The target was a bacterial 3'-5' exonuclease: MTGIIKNEAEILQEFPADYTILDIETTGLSPYKCEIIELSAIKVRNDCIVDKFSSLVKPDRSINSFITGLTGITNDMVESAPDITAVLPEFMKFIENDCVLGHNVSFDIRFIAANLKKHFSGEFKNSRLDTMYLSKRYCTLPNHKLESLANHYNVNTKGHHRAMNDCMMTFEVYKNIKNDVINSANEVV

The starting design was a 67-residue minibinder: PSEFDYLQAQVDNYRKKSPETAAMMQRAPDRVRTPEQAERLWDLLMEAREKNLSNEEIIRRLREFMQ

Computed backbone of the complex, before any changes:
Amino acid sequence: MTGIIKNEAEILQEFPADYTILDIETTGLSPYKCEIIELSAIKVRNDCIVDKFSSLVKPDRSINSFITGLTGITNDMVESAPDITAVLPEFMKFIENDCVLGHNVSFDIRFIAANLKKHFSGEFKNSRLDTMYLSKRYCTLPNHKLESLANHYNVNTKGHHRAMNDCMMTFEVYKNIKNDVINSANEVV
Amino acid sequence: PSEFDYLQAQVDNYRKKSPETAAMMQRAPDRVRTPEQAERLWDLLMEAREKNLSNEEIIRRLREFMQ
């Protein structure tokens, strides 16, 4: 057995240029007791944003004041929004078969998968990549929260959209991690 | 936001509490290893807020969670 040192080509395979970033807002942490109230995504091709998806989702139960304070999403905002059975098919069509990228993306995927199963007898099958995983692997920071990574890379953290803002932050954080890893691989004399 | 962001917001948003309750609340998210534990802690903190539980009851429940 020889020691295998990652080269630039192998590193670039870990950092795809084609993917879809996703982020959701919810009424809590359980995909079985709580509801999706916002779905956002950014489609990326050749490291460039080529399309965006964003929709509020009308929940079955009212949004409590704590969730409104956290997310900025009010009951008035979702009153005329489509429900999950209307939004989720369009969201999945937008994602296609892409690798999905997010920060702690397992949280989002658990909610999406639960709703696909519940309402459509479907499964979530897309491959996934997680900026929190990439940060733990490649970044030397005190913590690996999205806001900490964004601040480290001087990424704008002000939002005009809640889930969409997090998608945009994830996009910029991902590009910076990718560039740092590639540049470190190329610094050999 | 992540599960941890939701939990940390709960802890940060919990108003008046004893120093002991505050210390336990700050440590509780660190004990979360699974989504099920995150859900249990979330429910505990939401109930404490909704029912205005006493510091003693909150401490008792947090001790049970952290075992």

The site on the target comprised a strand (Asp23 to Thr26), the following loop (Gly28 to Lys33), Asn64 and the helix carrying Phe66, Ile67 and Leu70, and a flank including Asn104, Phe107, Arg110 and His161. The binder presented its N-terminus and its first and third helices to this surface. All structures and binding effects described here were computed, and none was measured.

The Pro1→Met variant was predicted to bind better. The binder's proline had packed only on target Glu25. Methionine kept that contact, reached Leu70 and His161, and made backbone hydrogen bonds to Asp23 and Ile24. A longer side chain and a backbone freed from the proline ring probably let the terminus settle against the strand. This design became the parent sequence, the base for further edits.

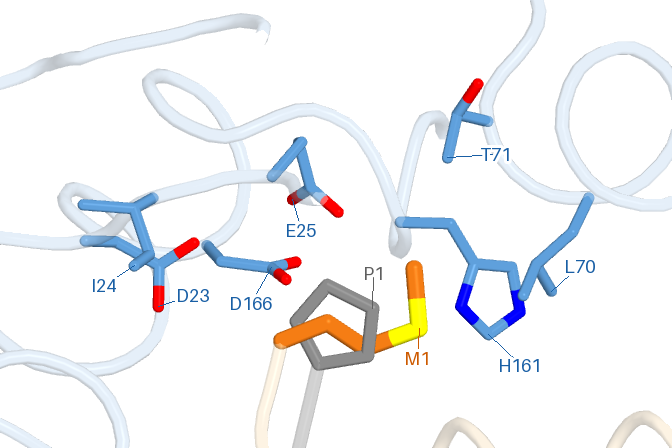
Pro1→Met beside target Asp23, Ile24, Glu25, Leu70 and His161, with the old side chain gray, the new one orange and target residues blue. Only one of the repeated predictions is pictured each time, with dashes for its possible hydrogen bonds; only those that persist from model to model count as bonds in the text.

For Gln10→Phe/Trp42→Phe/Leu45→Phe, the models flagged a gain in affinity. Phe10 lay on target Phe66 as glutamine had, offering an aromatic partner in place of a polar one. Phe42 retained target Gly28, Leu29 and Phe66 but gave up Ile67, while position 45 remained out of contact. The binder's Ala9 and Met46 also met Phe66, and its Arg49 hydrogen-bonded to Ser65, although Phe4 lost its contacts and Tyr6 its bond to Glu25. Closer enclosure of Phe66 may explain the gain, but no single edit could be credited. All three were carried forward.

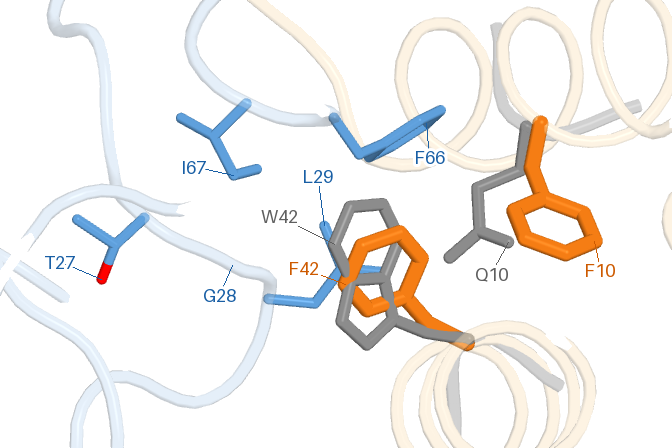
Trp42→Phe and Gln10→Phe with target Gly28, Leu29, Phe66 and Ile67.

Ala9→Val/Phe10→Arg/Met46→Ile seemed, in prediction, to hurt binding severely, and no reliable pose emerged. All three original residues had touched target Phe66, with Ala9 also against Leu70. Placing a charge and two β-branched side chains around that ring plausibly disrupted a close, nonpolar fit. The parent sequence stood.

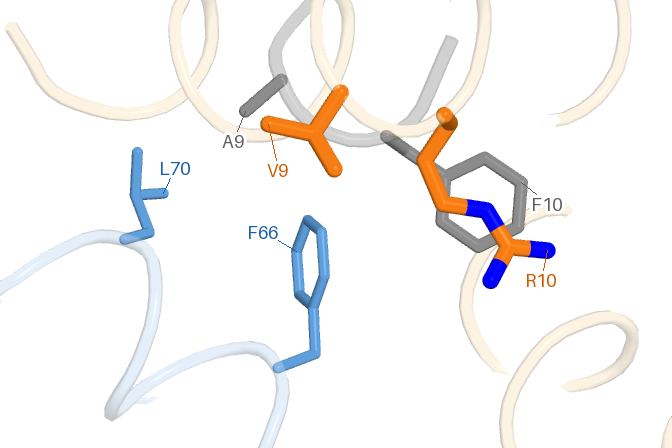
Ala9→Val and Phe10→Arg, laid onto the parent's pose, with target Phe66 and Leu70.

The Tyr6→Phe/Tyr14→Met/Arg49→Tyr variant was expected to bind worse and was dropped. Tyr6 had hydrogen-bonded to target Thr26, including its backbone, amid Leu29, Ile67, Leu70 and Phe107. Phenylalanine kept much of the packing but lost those bonds and the Phe107 contact. Position 14 stayed clear of the target, and Tyr49 preserved arginine's contacts with Ser65 and Phe66. The missing hydroxyl was thus the likeliest cause, though it was not tested alone.

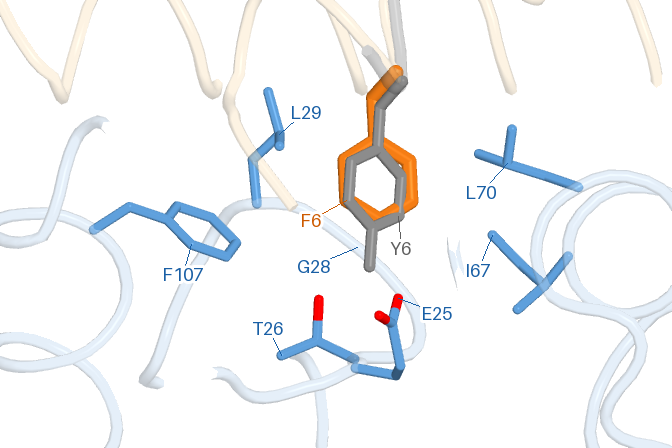
Tyr6→Phe among target Thr26, Leu29, Ile67, Leu70 and Phe107.

For Glu39→Asp, the calculation signalled a loss of affinity. Glutamate, in the binder's third helix, had rested on target Leu29 and Ser30. Aspartate kept Ser30 and formed a salt bridge with Lys33, but no longer reached Leu29. The new ion pair apparently did not repay the packing lost with one methylene group, and glutamate was retained.

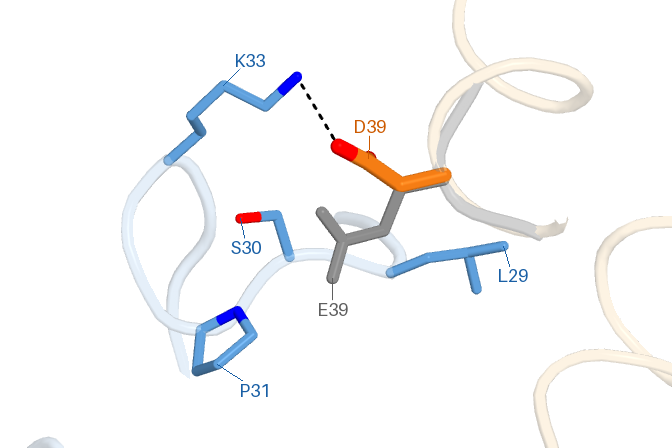
Glu39→Asp beside target Leu29, Ser30 and Lys33.

Tyr6→Arg/Phe10→Tyr/Arg27→Glu appeared to weaken predicted binding greatly, leaving the binder without a dependable placement. Tyr6 had bonded to target Thr26 in largely nonpolar surroundings, Phe10 had covered Phe66, and Arg27 had made no lasting contact. Arginine in the tyrosine's pocket was the most plausible difficulty, since burying a charge is costly. None of the edits was kept.

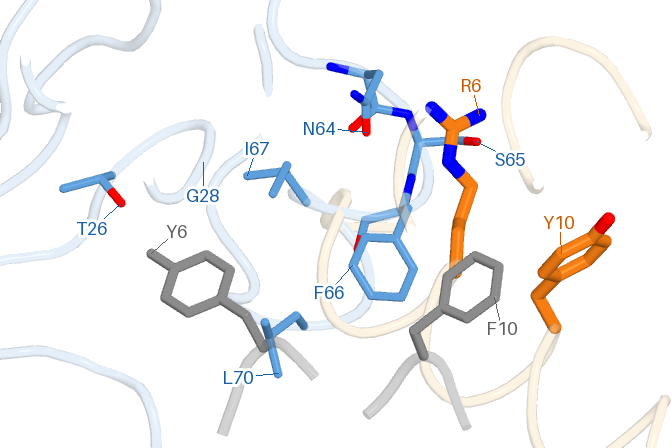
Tyr6→Arg and Phe10→Tyr, laid onto the parent's pose, with target Thr26, Phe66, Ile67 and Leu70.

The Arg27→Ala/Arg49→Tyr/Glu50→Asp variant showed no clear gain or loss in modelled binding. Tyr49 stayed on target Phe66 but lacked arginine's hydrogen bond to Ser65, while Asp50 acquired one to Asn64. Position 27 remained off the interface. These exchanges, with small shifts elsewhere, may have cancelled out, and the parent sequence was unchanged.

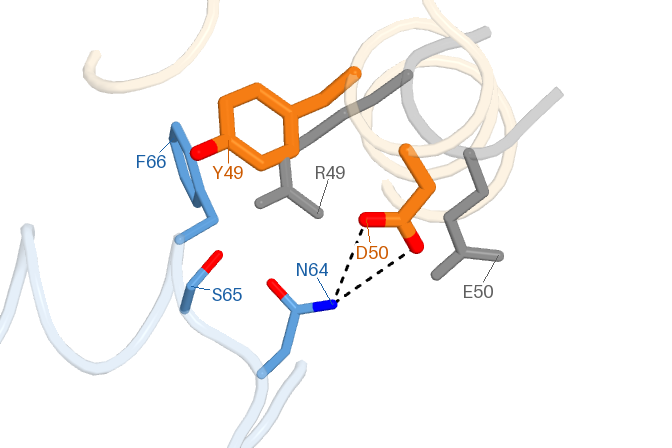
Arg49→Tyr and Glu50→Asp near target Asn64, Ser65 and Phe66.

With Tyr14→Lys/Phe42→Trp/Leu44→Ile, the models pointed to lower affinity. Positions 14 and 44 touched the target neither before nor after. The restored tryptophan regained target Ile67, but the binder's Ala9 and Met46 lost Phe66. The larger ring may have displaced its neighbours, although effects of the other edits on the fold could not be excluded. The design was set aside.

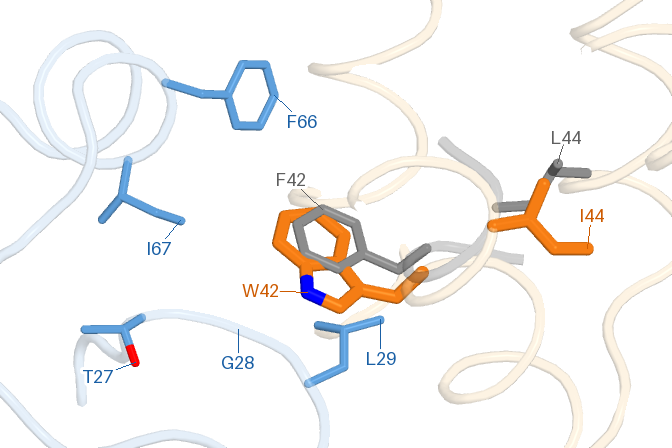
Phe42→Trp and Leu44→Ile, with target Gly28, Leu29, Phe66 and Ile67.

Arg49→Tyr on its own seemed neutral for predicted binding and was not adopted. Like arginine, tyrosine hydrogen-bonded to target Ser65 and lay against Phe66, suggesting that reach and a polar tip mattered more than charge. The result also made this edit an unlikely cause of the earlier loss alongside Tyr6→Phe.

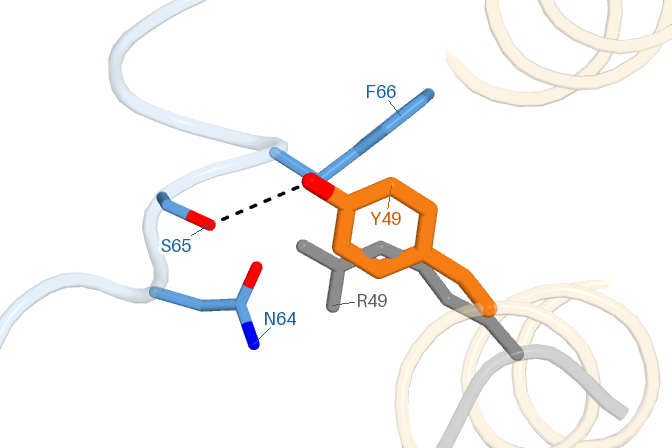
Arg49→Tyr with target Asn64, Ser65 and Phe66.

The Gln8→Val variant was computed to bind worse and was discarded. Glutamine had only grazed target Lys145, and valine made no persistent contact, so the interface explained little. Valine's low helix propensity may have unsettled the binder's first helix.

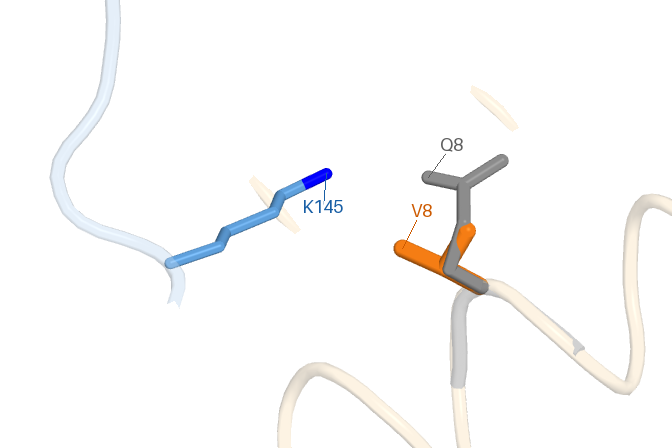
Gln8→Val near target Lys145.

For Leu7→Asp/Ala9→Thr/Arg49→Asn, the prediction flagged a large loss of affinity, with no trustworthy complex. Leu7 had packed on target Leu29, Ala9 on Phe66 and Leu70, and Arg49 had reached Ser65 and Phe66. A carboxylate against leucine, a branched residue in alanine's space and a shortened side chain at 49 could each have contributed. The parent sequence was retained.

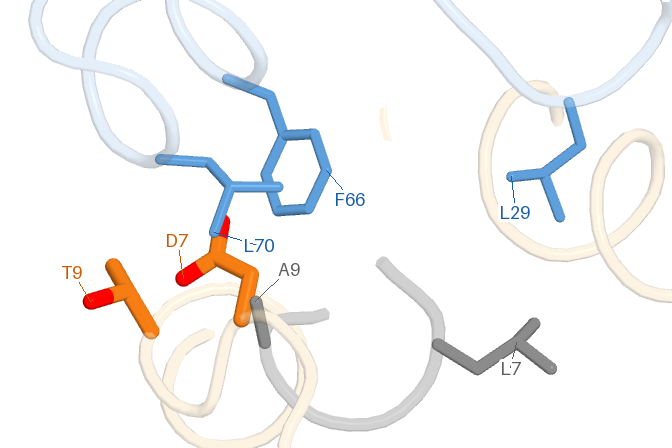
Leu7→Asp and Ala9→Thr, laid onto the parent's pose, with target Leu29, Phe66 and Leu70.

Glu39→Arg appeared very damaging to modelled binding, and the binder could not be placed with confidence. The edit put a larger, positive side chain where glutamate had fitted against target Leu29 and Ser30. Crowding, or repulsion from nearby target Lys33, may have been responsible. Taken with the aspartate result, this suggested that both length and charge counted, and glutamate stayed.

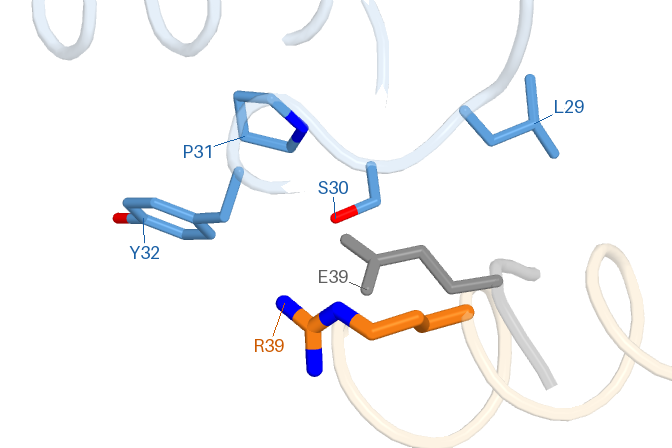
Glu39→Arg, laid onto the parent's pose, beside target Leu29, Ser30, Pro31 and Tyr32.

The Met24→Val/Pro29→Val/Glu56→Ala variant was predicted to bind better and became the parent sequence. These positions, in the binder's second and fourth helices, had no steady contact with the target in either form, so contacts did not account for the gain. Removing a proline from a helix might have steadied the fold, but the edits were not separated.

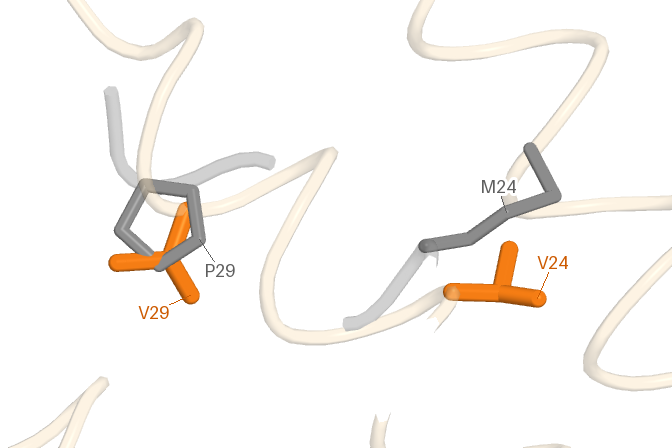
Met24→Val and Pro29→Val, with no target residue near enough to be drawn.

For Arg49→Tyr/Glu50→Asp/Gln67→Ala, the calculation indicated reduced affinity. Tyr49 kept target Ser65 and Phe66 but lost the packing that arginine now made on Asn64, to which Asp50 formed a hydrogen bond. Binder position 67 stayed out of contact, while Asp5 and Ala9 drew away from target His161 and Phe66, respectively. The first two edits had been tolerated in an earlier design, so the new background or Gln67→Ala may have made the difference. The edits were not kept.

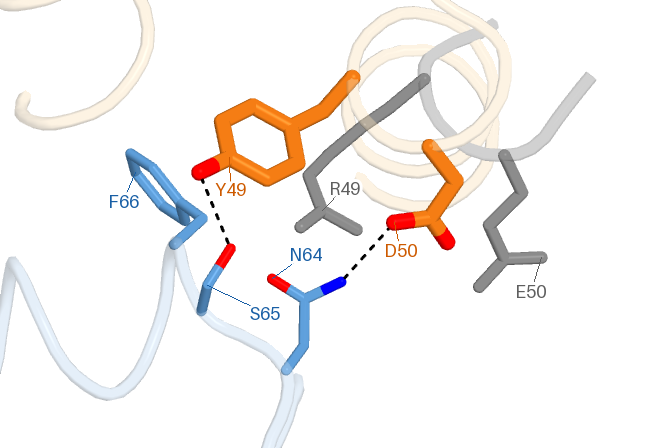
Arg49→Tyr and Glu50→Asp with target Asn64, Ser65 and Phe66.

Ser18→Asn seemed to leave predicted binding about the same and was not carried forward. Neither residue engaged the target from this binder loop, as might be expected for a mild polar exchange outside the site. The binder's Ala9 lost contact with target Phe66 without evident cost.

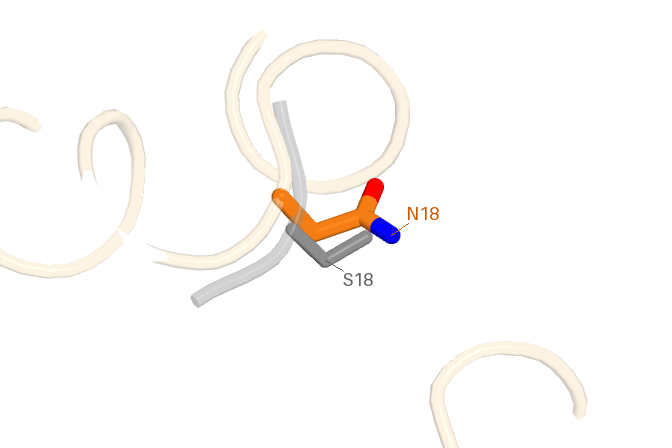
Ser18→Asn, with no target residue within drawing range.

The best design carried Pro1→Met/Gln10→Phe/Met24→Val/Pro29→Val/Trp42→Phe/Leu45→Phe/Glu56→Ala and was predicted, with a confidently modelled interface, to bind far better than the start: MSEFDYLQAFVDNYRKKSPETAAVMQRAVDRVRTPEQAERLFDLFMEAREKNLSNAEIIRRLREFMQ

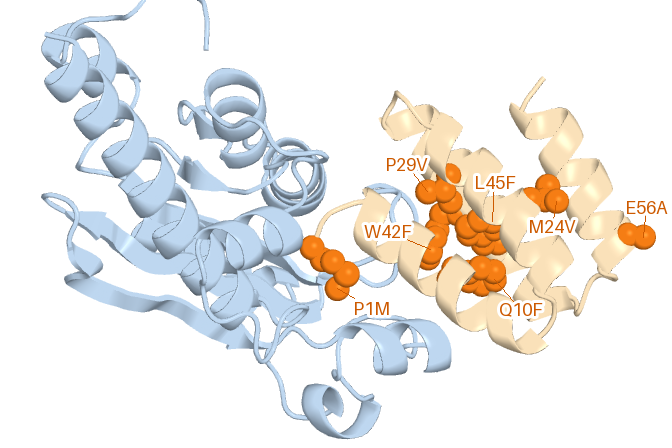
The final complex, with the target pale blue, the binder pale orange and side chains that differ from the start as orange spheres.

Overall, the predictions favored a binder that covered target Leu29 and Phe66 with close-fitting nonpolar groups: Leu7, a small Ala9, Phe10, Phe42 and Met46. They favored methionine at position 1 against the target's strand, and tyrosine at 6, combining ring packing with hydrogen bonds to Thr26. Glutamate was preferred at 39, and position 49 accepted a long side chain able to hydrogen-bond to target Ser65. Salt bridges from binder Glu3 to target Arg110 and from Asp43 to Lys33 persisted, though neither was tested. The changes to avoid were a shorter or positive residue at 39 and valine at 8. On the weaker evidence of combined edits, the predictions also disfavored charge at 6, 7 or 10, loss of the Tyr6 hydroxyl, branching at 9 and tryptophan at 42.